Minibinder variants against PTS sugar transporter subunit IIA

The binder covered a surface of the gammaproteobacterial PTS sugar transporter subunit IIA made up of a helical stretch, where nonpolar side chains lay among arginines, and the loops beside it. The binder itself was a helical miniprotein of 67 residues. All structures and effects on binding described here were computed, not measured.

Target sequence: MKPVFYSDHIIVDTASKTQQQAFEFIARHIFEMGYVADAKAYEAGLFHREQESSTGLTGGVAIPHCKSATVKYAGVFVVRFSNHIEWETMDEQSVHTAVVLSIPENGNEEYVRMLTKLSRCMVRKAFRDVLIEGDSTEVDSVILSAIQ

Starting binder sequence: MSEEFKKALIKAMREEAKKHYGPRGETEQYKEVIESLIEMVLGLHEEHPETTKEDLVKVFKRLLKLW

This is the structural model for those sequences.
């Protein structure tokens, strides 16, 4: 149906300045791509998941995600923010790149597997550098390799 | 970091994961999660050598909630 990752999942957000704006941008874009049925519901899901425990990692990267009934297809998206976004992170750096996961409500095993593999890769600076500045071919390679 | 510090830190993190996940942590899936989180915390210390064992255990406990 819809691919888990494709080159048009690399998205530049030039306008967002806050986490709330970032979640709105993410949810609207993923809705427009057909991965979720209700943009507002997905936006709310990201916010509520973030409040449980921040998804900010290290080196300017976060992994916002939620399982939700509004998610029709599992997806991974790389969102690059032109403005650095304040976000609770492990190293207190603001976020400029998000790896976003859309996960159907019944996808518990896939949720744990994808989140685990992506998070493990993101401790490596070389992997983060590709997410931040890599071209579409480089990003495609590292994402697909990470989630296999 | 010294091997003794690393071993003590890893032991503390494994104890916290056992408390947090209970039987779920003994599944192969969650064993992978736990190892991934340990690697993340060790990487954080390498980037921020000034962090103490107490700081790192606090970060690890926060990360356990991610799953």
């Amino acid at each position: 149906m819809k691919p888990v990752f494709y080159s048009d999942h690399i998205i530049v957000d030039t306008a967002s300045k806050t986490q709330q704006q970032a979640f709105e941008f993410i949810a609207r874009h993923i809705f427009e791509m057909g991965y979720v049925a209700d943009a507002k519901a997905y936006e709310a899901g990201l916010f509520h998941r973030e409040q449980e425990s921040s998804t900010g990692l290290t080196g300017g990267v976060a992994i916002p995600h939620c399982k939700s009934a509004t998610v029709k297809y599992a997806g991974v998206f790389v969102v690059r923010f032109s403005n650095h976004i304040e976000w609770e992170t492990m190293d207190e750096q603001s976020v400029h790149t998000a790896v976003v996961l859309s996960i159907p409500e019944n996808g518990n095993e896939e949720y744990v597997r994808m989140l685990t593999k992506l998070s493990r890769c993101m401790v490596r600076k070389a992997f983060r550098d590709v997410l931040i500045e890599g071209d579409s071919t480089e990003v495609d390679s590292v994402i697909l390799s990470a989630i296999q | 970091m010294s091997e003794e510090f690393k071993k003590a830190l890893i032991k503390a993190m494994r104890e916290e994961a056992k408390k947090h996940y209970g039987p779920r942590g003994e599944t192969e899936q969650y064993k992978e999660v736990i190892e991934s989180l340990i690697e993340m915390v060790l990487g954080l210390h390498e980037e921020h050598p000034e962090t103490t064992k107490e700081d790192l255990v606090k970060v690890f406990k926060r990360l356990l909630k991610l799953w």

The starting design met the target mainly through its second and third helices and its C-terminus. It served as the first lead, and each mutant was made from the current lead and compared with it.

The mutant carrying E32Q and L63T ranked lower than the starting design. Binder Glu32, in helix 2, had only grazed target Thr116, while Leu63, in helix 3, had rested against target Met90. The mutant could not be placed reliably, so its contacts were unknown. A shorter, more polar threonine was plausibly a poor partner for methionine, although neither substitution was tested alone.

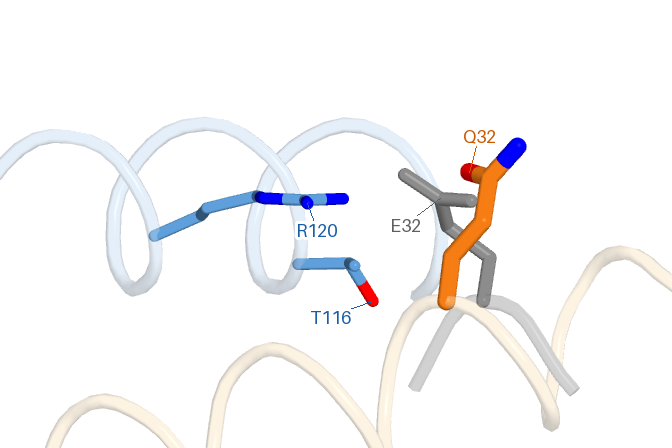
The E32Q substitution near target Thr116 and Arg120, with the old side chain in gray, the new one in orange and target residues in blue. Only one of the repeated predictions is pictured each time, with dashes for its possible hydrogen bonds; the text counts only contacts that most of the models share.

Together, M40N, E47W and L63N were expected to reduce affinity. In binder helix 2, Met40 had lain against target Met90, Ser119 and Val123, and Glu47 had formed a salt bridge with target Arg128. No dependable model of the new complex emerged. Two nonpolar side chains facing target Met90 had become amides and a charge pair was no longer possible, any of which could have contributed.

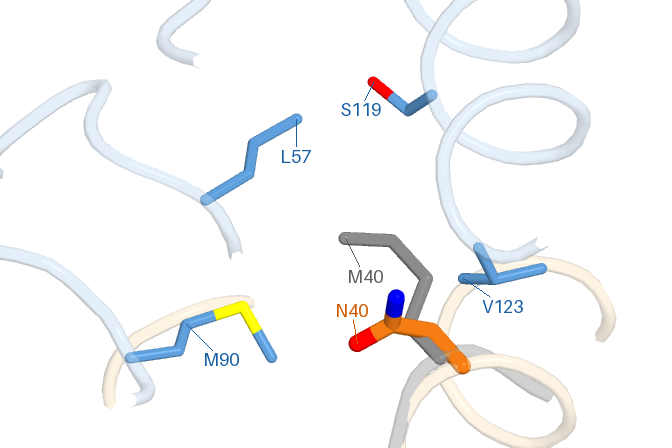
M40N, with the mutant laid onto the earlier design's pose, among target Leu57, Met90, Ser119 and Val123.

W67N, at the binder's C-terminus, ranked lower as a single substitution. The tryptophan had covered target Val112, Leu115, Thr116 and Ser119 and made a hydrogen bond to Thr116. With asparagine there, the binding mode became uncertain, which suggested that a small polar amide was ill suited to this partly nonpolar face of the target helix.

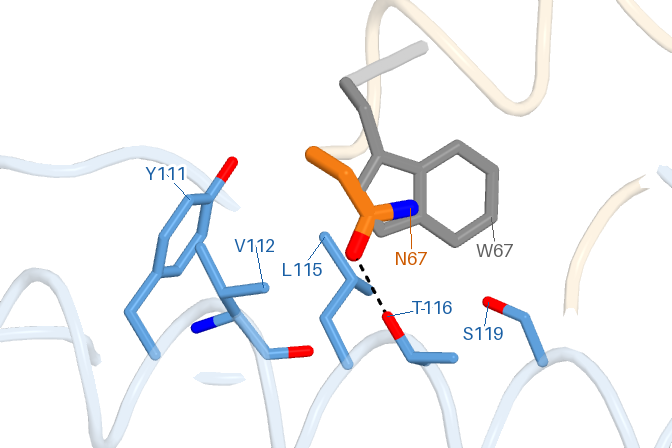
W67N beside target Tyr111, Val112, Leu115, Thr116 and Ser119.

G43V was expected to enhance affinity greatly, and this mutant became the current lead. Glycine at this point in binder helix 2 had made no lasting contact, whereas valine reached target Val123 and Arg124. Nearby, binder Glu39 gained a salt bridge with target Arg124, binder Met40 met target Arg120, and binder Leu44 shifted from target Met90 to Val123. Binder Val33 and Val59 lost touch with target Thr116 and Met90, respectively. The likely benefit was that a compact nonpolar side chain filled a space glycine had left empty.

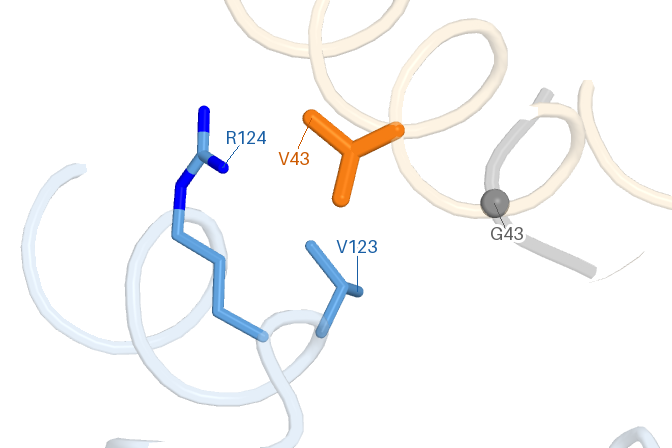
G43V with target Val123 and Arg124.

Adding Q29L and L44F gave a mutant that ranked higher, and both substitutions were carried forward. Binder Gln29 had hydrogen-bonded to the backbone of target Glu109; leucine gave up that bond but kept contact with target Glu109 and Val112 and added Arg113. Farther along helix 2, the phenylalanine lay against target Thr58, Met90 and Asp91, where leucine had touched Val123. Among other adjustments, binder Glu32 formed a salt bridge with target Arg113. Broader packing at both ends of the helix was a reasonable explanation, though the share of each substitution was unknown.

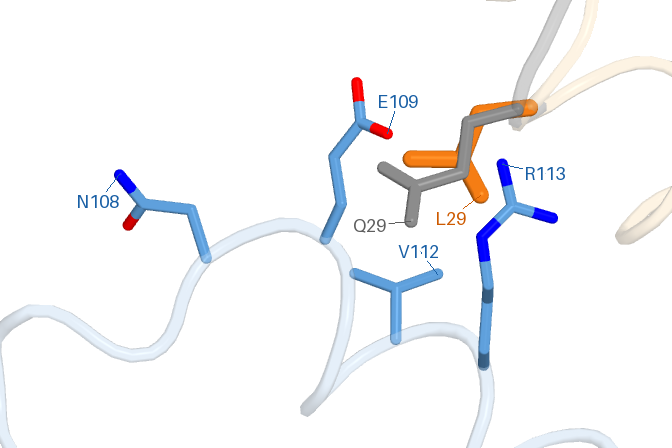
Q29L alongside target Asn108, Glu109, Val112 and Arg113.

The combination of Y30P, F44V and W67K ranked far lower. Binder Val44 only brushed target Thr58 and Met90. Binder Lys67 made backbone hydrogen bonds to target Arg49 and His65 but had none of the tryptophan's packing along the target helix. Binder Leu29 also lost its contacts, perhaps because the adjacent proline, which cannot donate a backbone hydrogen bond, disturbed helix 2. The large drop could not be assigned to any one change.

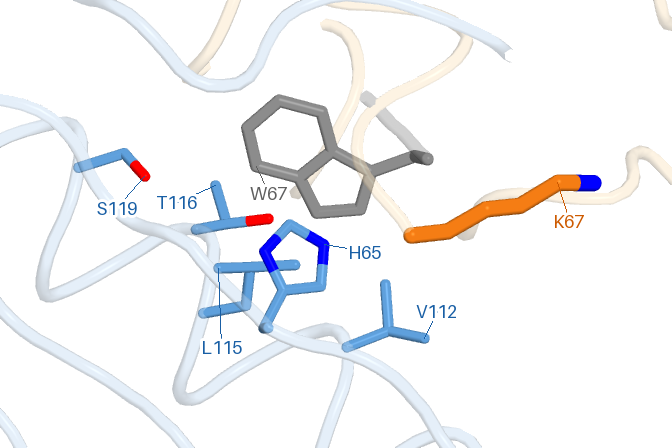
W67K near target His65, Val112, Leu115, Thr116 and Ser119.

L29I, L63F and L66V left the ranking about the same and were not retained. Binder Ile29 touched the same residues as leucine had, and binder Phe63 reached target Leu57 as well as Met90. In helix 3, Val66 kept the backbone hydrogen bond to target Arg49 but no longer lay against target Thr55 and His65. These exchanges among nonpolar residues were either individually tolerated or offset one another.

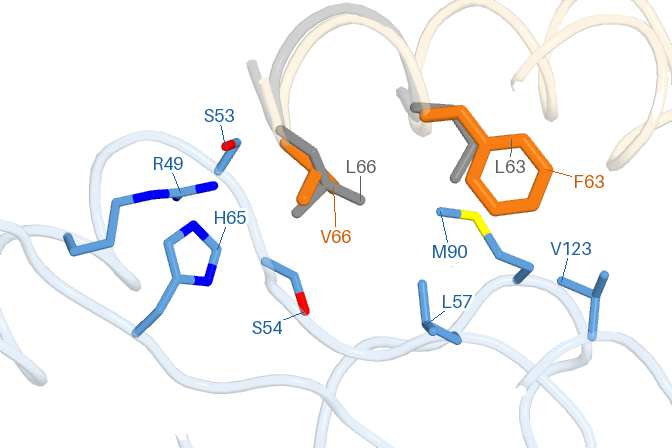
L66V and L63F among target Arg49, Ser53, Leu57, His65 and Met90.

On its own, L29W was expected to reduce affinity. The tryptophan made a hydrogen bond to target Glu109 and still touched Arg113, but it lost contact with target Val112, and the salt bridge from binder Glu32 to target Arg113 disappeared. The bulky ring apparently fitted this site less well than leucine, and a new hydrogen bond did not make up the difference.

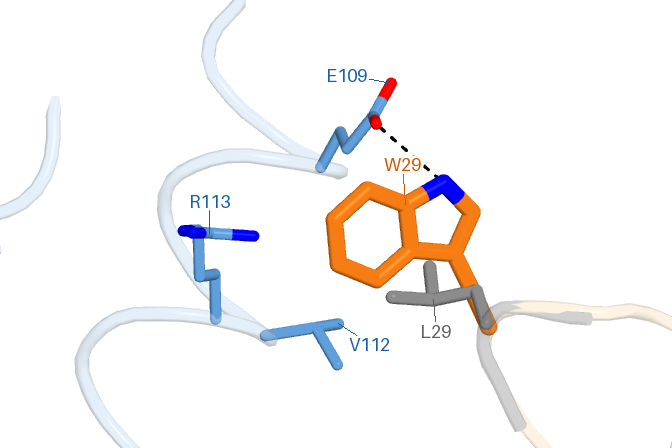
L29W with target Glu109, Val112 and Arg113.

The mutant with S36Y and F44H ranked lower than the current lead. In the middle of binder helix 2, tyrosine added a contact with target Thr116 to the one serine had made with Arg120. Binder His44, however, kept only target Met90 from the phenylalanine's partners. Binder His48 also parted from target Asp91, and binder Leu63 from target Met90. The smaller, more polar histidine may have loosened packing on the target loops, although a cost from the tyrosine could not be excluded.

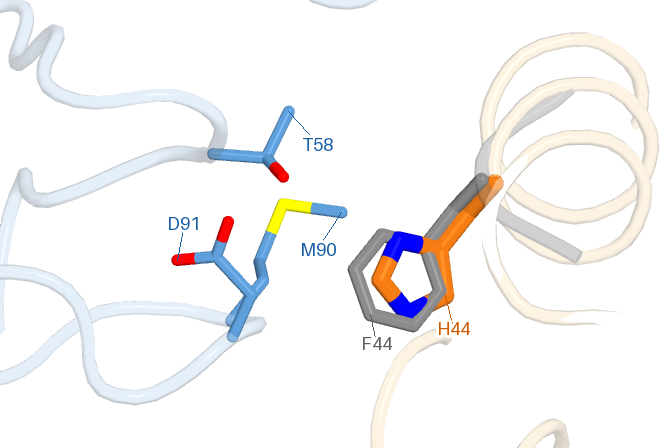
F44H beside target Thr58, Met90 and Asp91.

P23K, S36A and W67V were jointly expected to enhance affinity, and all three passed into the current lead. Binder position 23, in a loop, had no persistent target contact as either proline or lysine. Binder Ala36 only skimmed target Thr116 and Arg120. Binder Val67 retained contact with target Leu115 while giving up the tryptophan's other packing and its hydrogen bonds, and binder Tyr30 regained contact with target Val112. These contacts did not explain the improvement. Set against the asparagine and lysine mutants, the result suggested that nonpolar character mattered more than size at the binder's C-terminus.

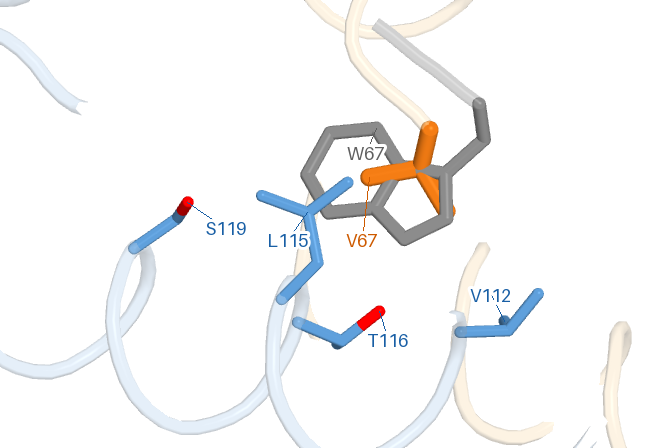
W67V next to target Val112, Leu115, Thr116 and Ser119.

With F44W, predicted affinity was essentially unchanged, so phenylalanine stayed. Tryptophan covered the same target residues, Thr58, Met90 and Asp91, and added a hydrogen bond to Thr58, while binder Val59 lost contact with target Met90. The site seemed to accept either large aromatic ring, with no net return from the extra bond.

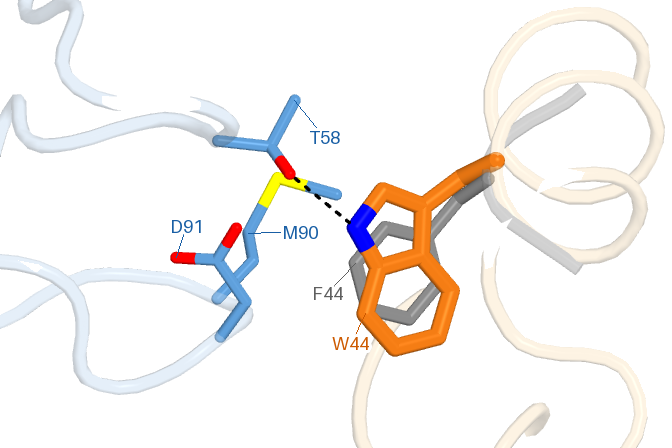
F44W with target Thr58, Met90 and Asp91.

Pairing L29A with M40F produced a mutant that ranked lower. Alanine lost the leucine's contacts with target Glu109, Val112 and Arg113, and binder Glu32 no longer paired with that arginine. Binder Phe40 kept target Ser119 and Val123 but exchanged Arg120 for Met90. Alanine was probably too short for its site, though replacing a flexible methionine with a rigid ring may also have carried a cost.

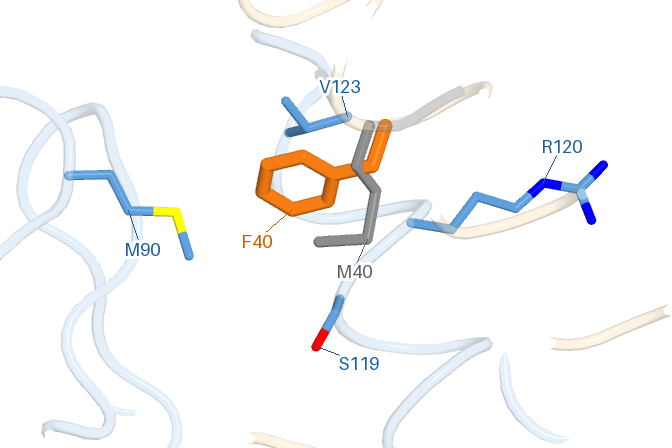
M40F among target Met90, Ser119, Arg120 and Val123.

A large reduction in affinity was expected from V33E, E47T and L63A. Binder Thr47 lost the salt bridge with target Arg128, and binder Ala63 no longer reached target Met90. Glu33, in binder helix 2, lay against target Arg113 and Thr116, where valine had made only glancing contacts, but binder Leu29 came away from target Val112 and Arg113. Contacts were thus lost in separate parts of the interface at once, which may have accounted for the size of the drop.

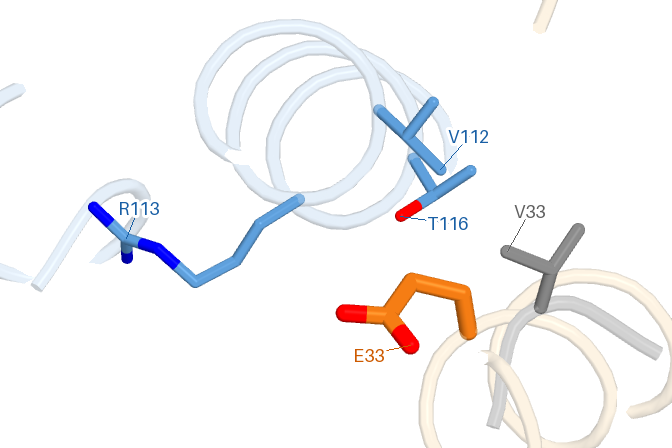
V33E near target Val112, Arg113 and Thr116.

The E32L and F44W mutant ranked about level with the current lead and was not carried forward. Binder Leu32 only grazed target Arg113, with which glutamate had formed a salt bridge, and binder Trp44 again hydrogen-bonded to target Thr58. Because F44W alone had been neutral, the result implied that this salt bridge contributed little. Its loss was therefore unlikely to be the main reason that the mutants containing L29W or L29A had ranked lower.

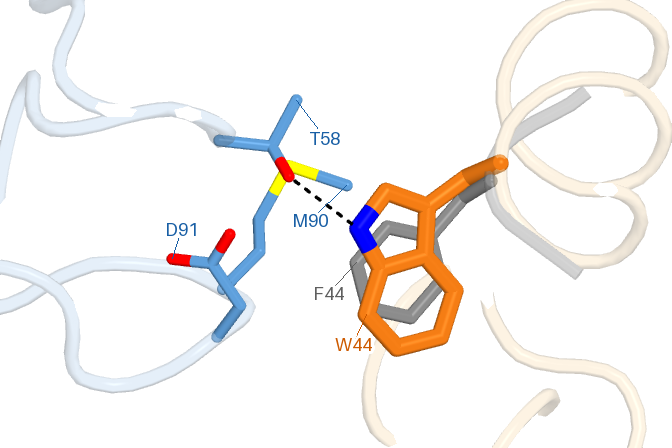
F44W, as modelled together with E32L, beside target Thr58, Met90 and Asp91.

E15K and H45F made no appreciable difference to the ranking, and neither was kept. Binder position 15, in helix 1, and position 45, in helix 2, had no sustained contact with the target before or after substitution. This was presumably why both a charge reversal and a more hydrophobic ring were tolerated.

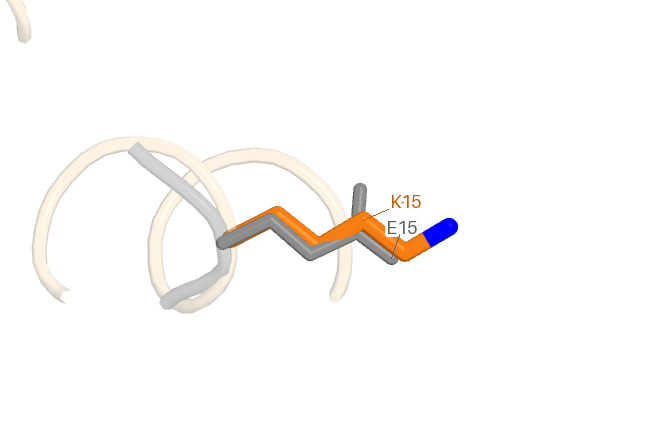
E15K on the binder, with no target residue close enough to be drawn.

For F5M with A36S, affinity was expected to stay about the same, and the current lead was unchanged. Binder position 5, in helix 1, made no regular target contact, and Ser36 touched target Thr116 and Arg120 as lightly as alanine had. Restoring serine at no evident cost suggested that S36A had not driven the earlier gain, leaving P23K, W67V or their combination as the likelier source.

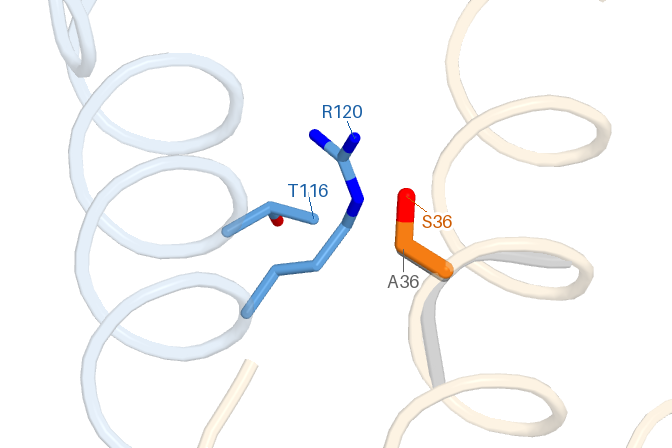
A36S near target Thr116 and Arg120.

The best design overall was the lead carrying P23K, Q29L, S36A, G43V, L44F and W67V. It ranked far higher than the starting design, and its interface was predicted with confidence.

Final binder sequence: MSEEFKKALIKAMREEAKKHYGKRGETELYKEVIEALIEMVLVFHEEHPETTKEDLVKVFKRLLKLV

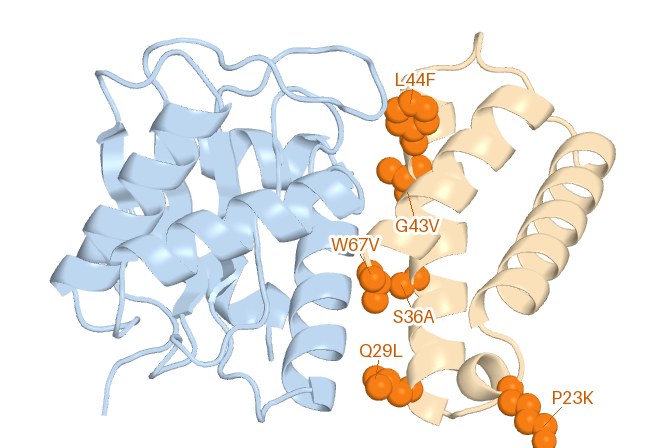
The whole final complex, with the target in pale blue, the binder in pale orange and side chains that differ from the start as orange spheres.

The predictions favored a row of nonpolar side chains along binder helix 2, each sized to its site. The clearest case was valine at position 43, against target Val123 and Arg124. Leucine or isoleucine suited binder position 29, beside target Glu109, Val112 and Arg113, and phenylalanine or tryptophan suited position 44, over target Thr58, Met90 and Asp91. The better designs also kept binder Met40 against target Ser119 and Val123 and a sizeable nonpolar residue at position 63 against target Met90, although those positions were only varied alongside others. At binder position 67, valine was enough to maintain contact with target Leu115.

Around this core, the favored design paired binder Glu39 with target Arg120 and Arg124, binder Glu47 with target Arg128, and binder Arg62 with target Glu88. None of these pairs was tested in isolation, and the bridge from binder Glu32 appeared dispensable. The predictions disfavored glycine at binder position 43, tryptophan at 29 and asparagine at 67. Mutants with several substitutions also argued, less directly, against small or polar residues at 44 and 63, alanine at 29, lysine at 67, replacement of Met40 or Glu47, and proline in helix 2. Throughout, well-fitted nonpolar packing was a better guide to predicted affinity than an added hydrogen bond.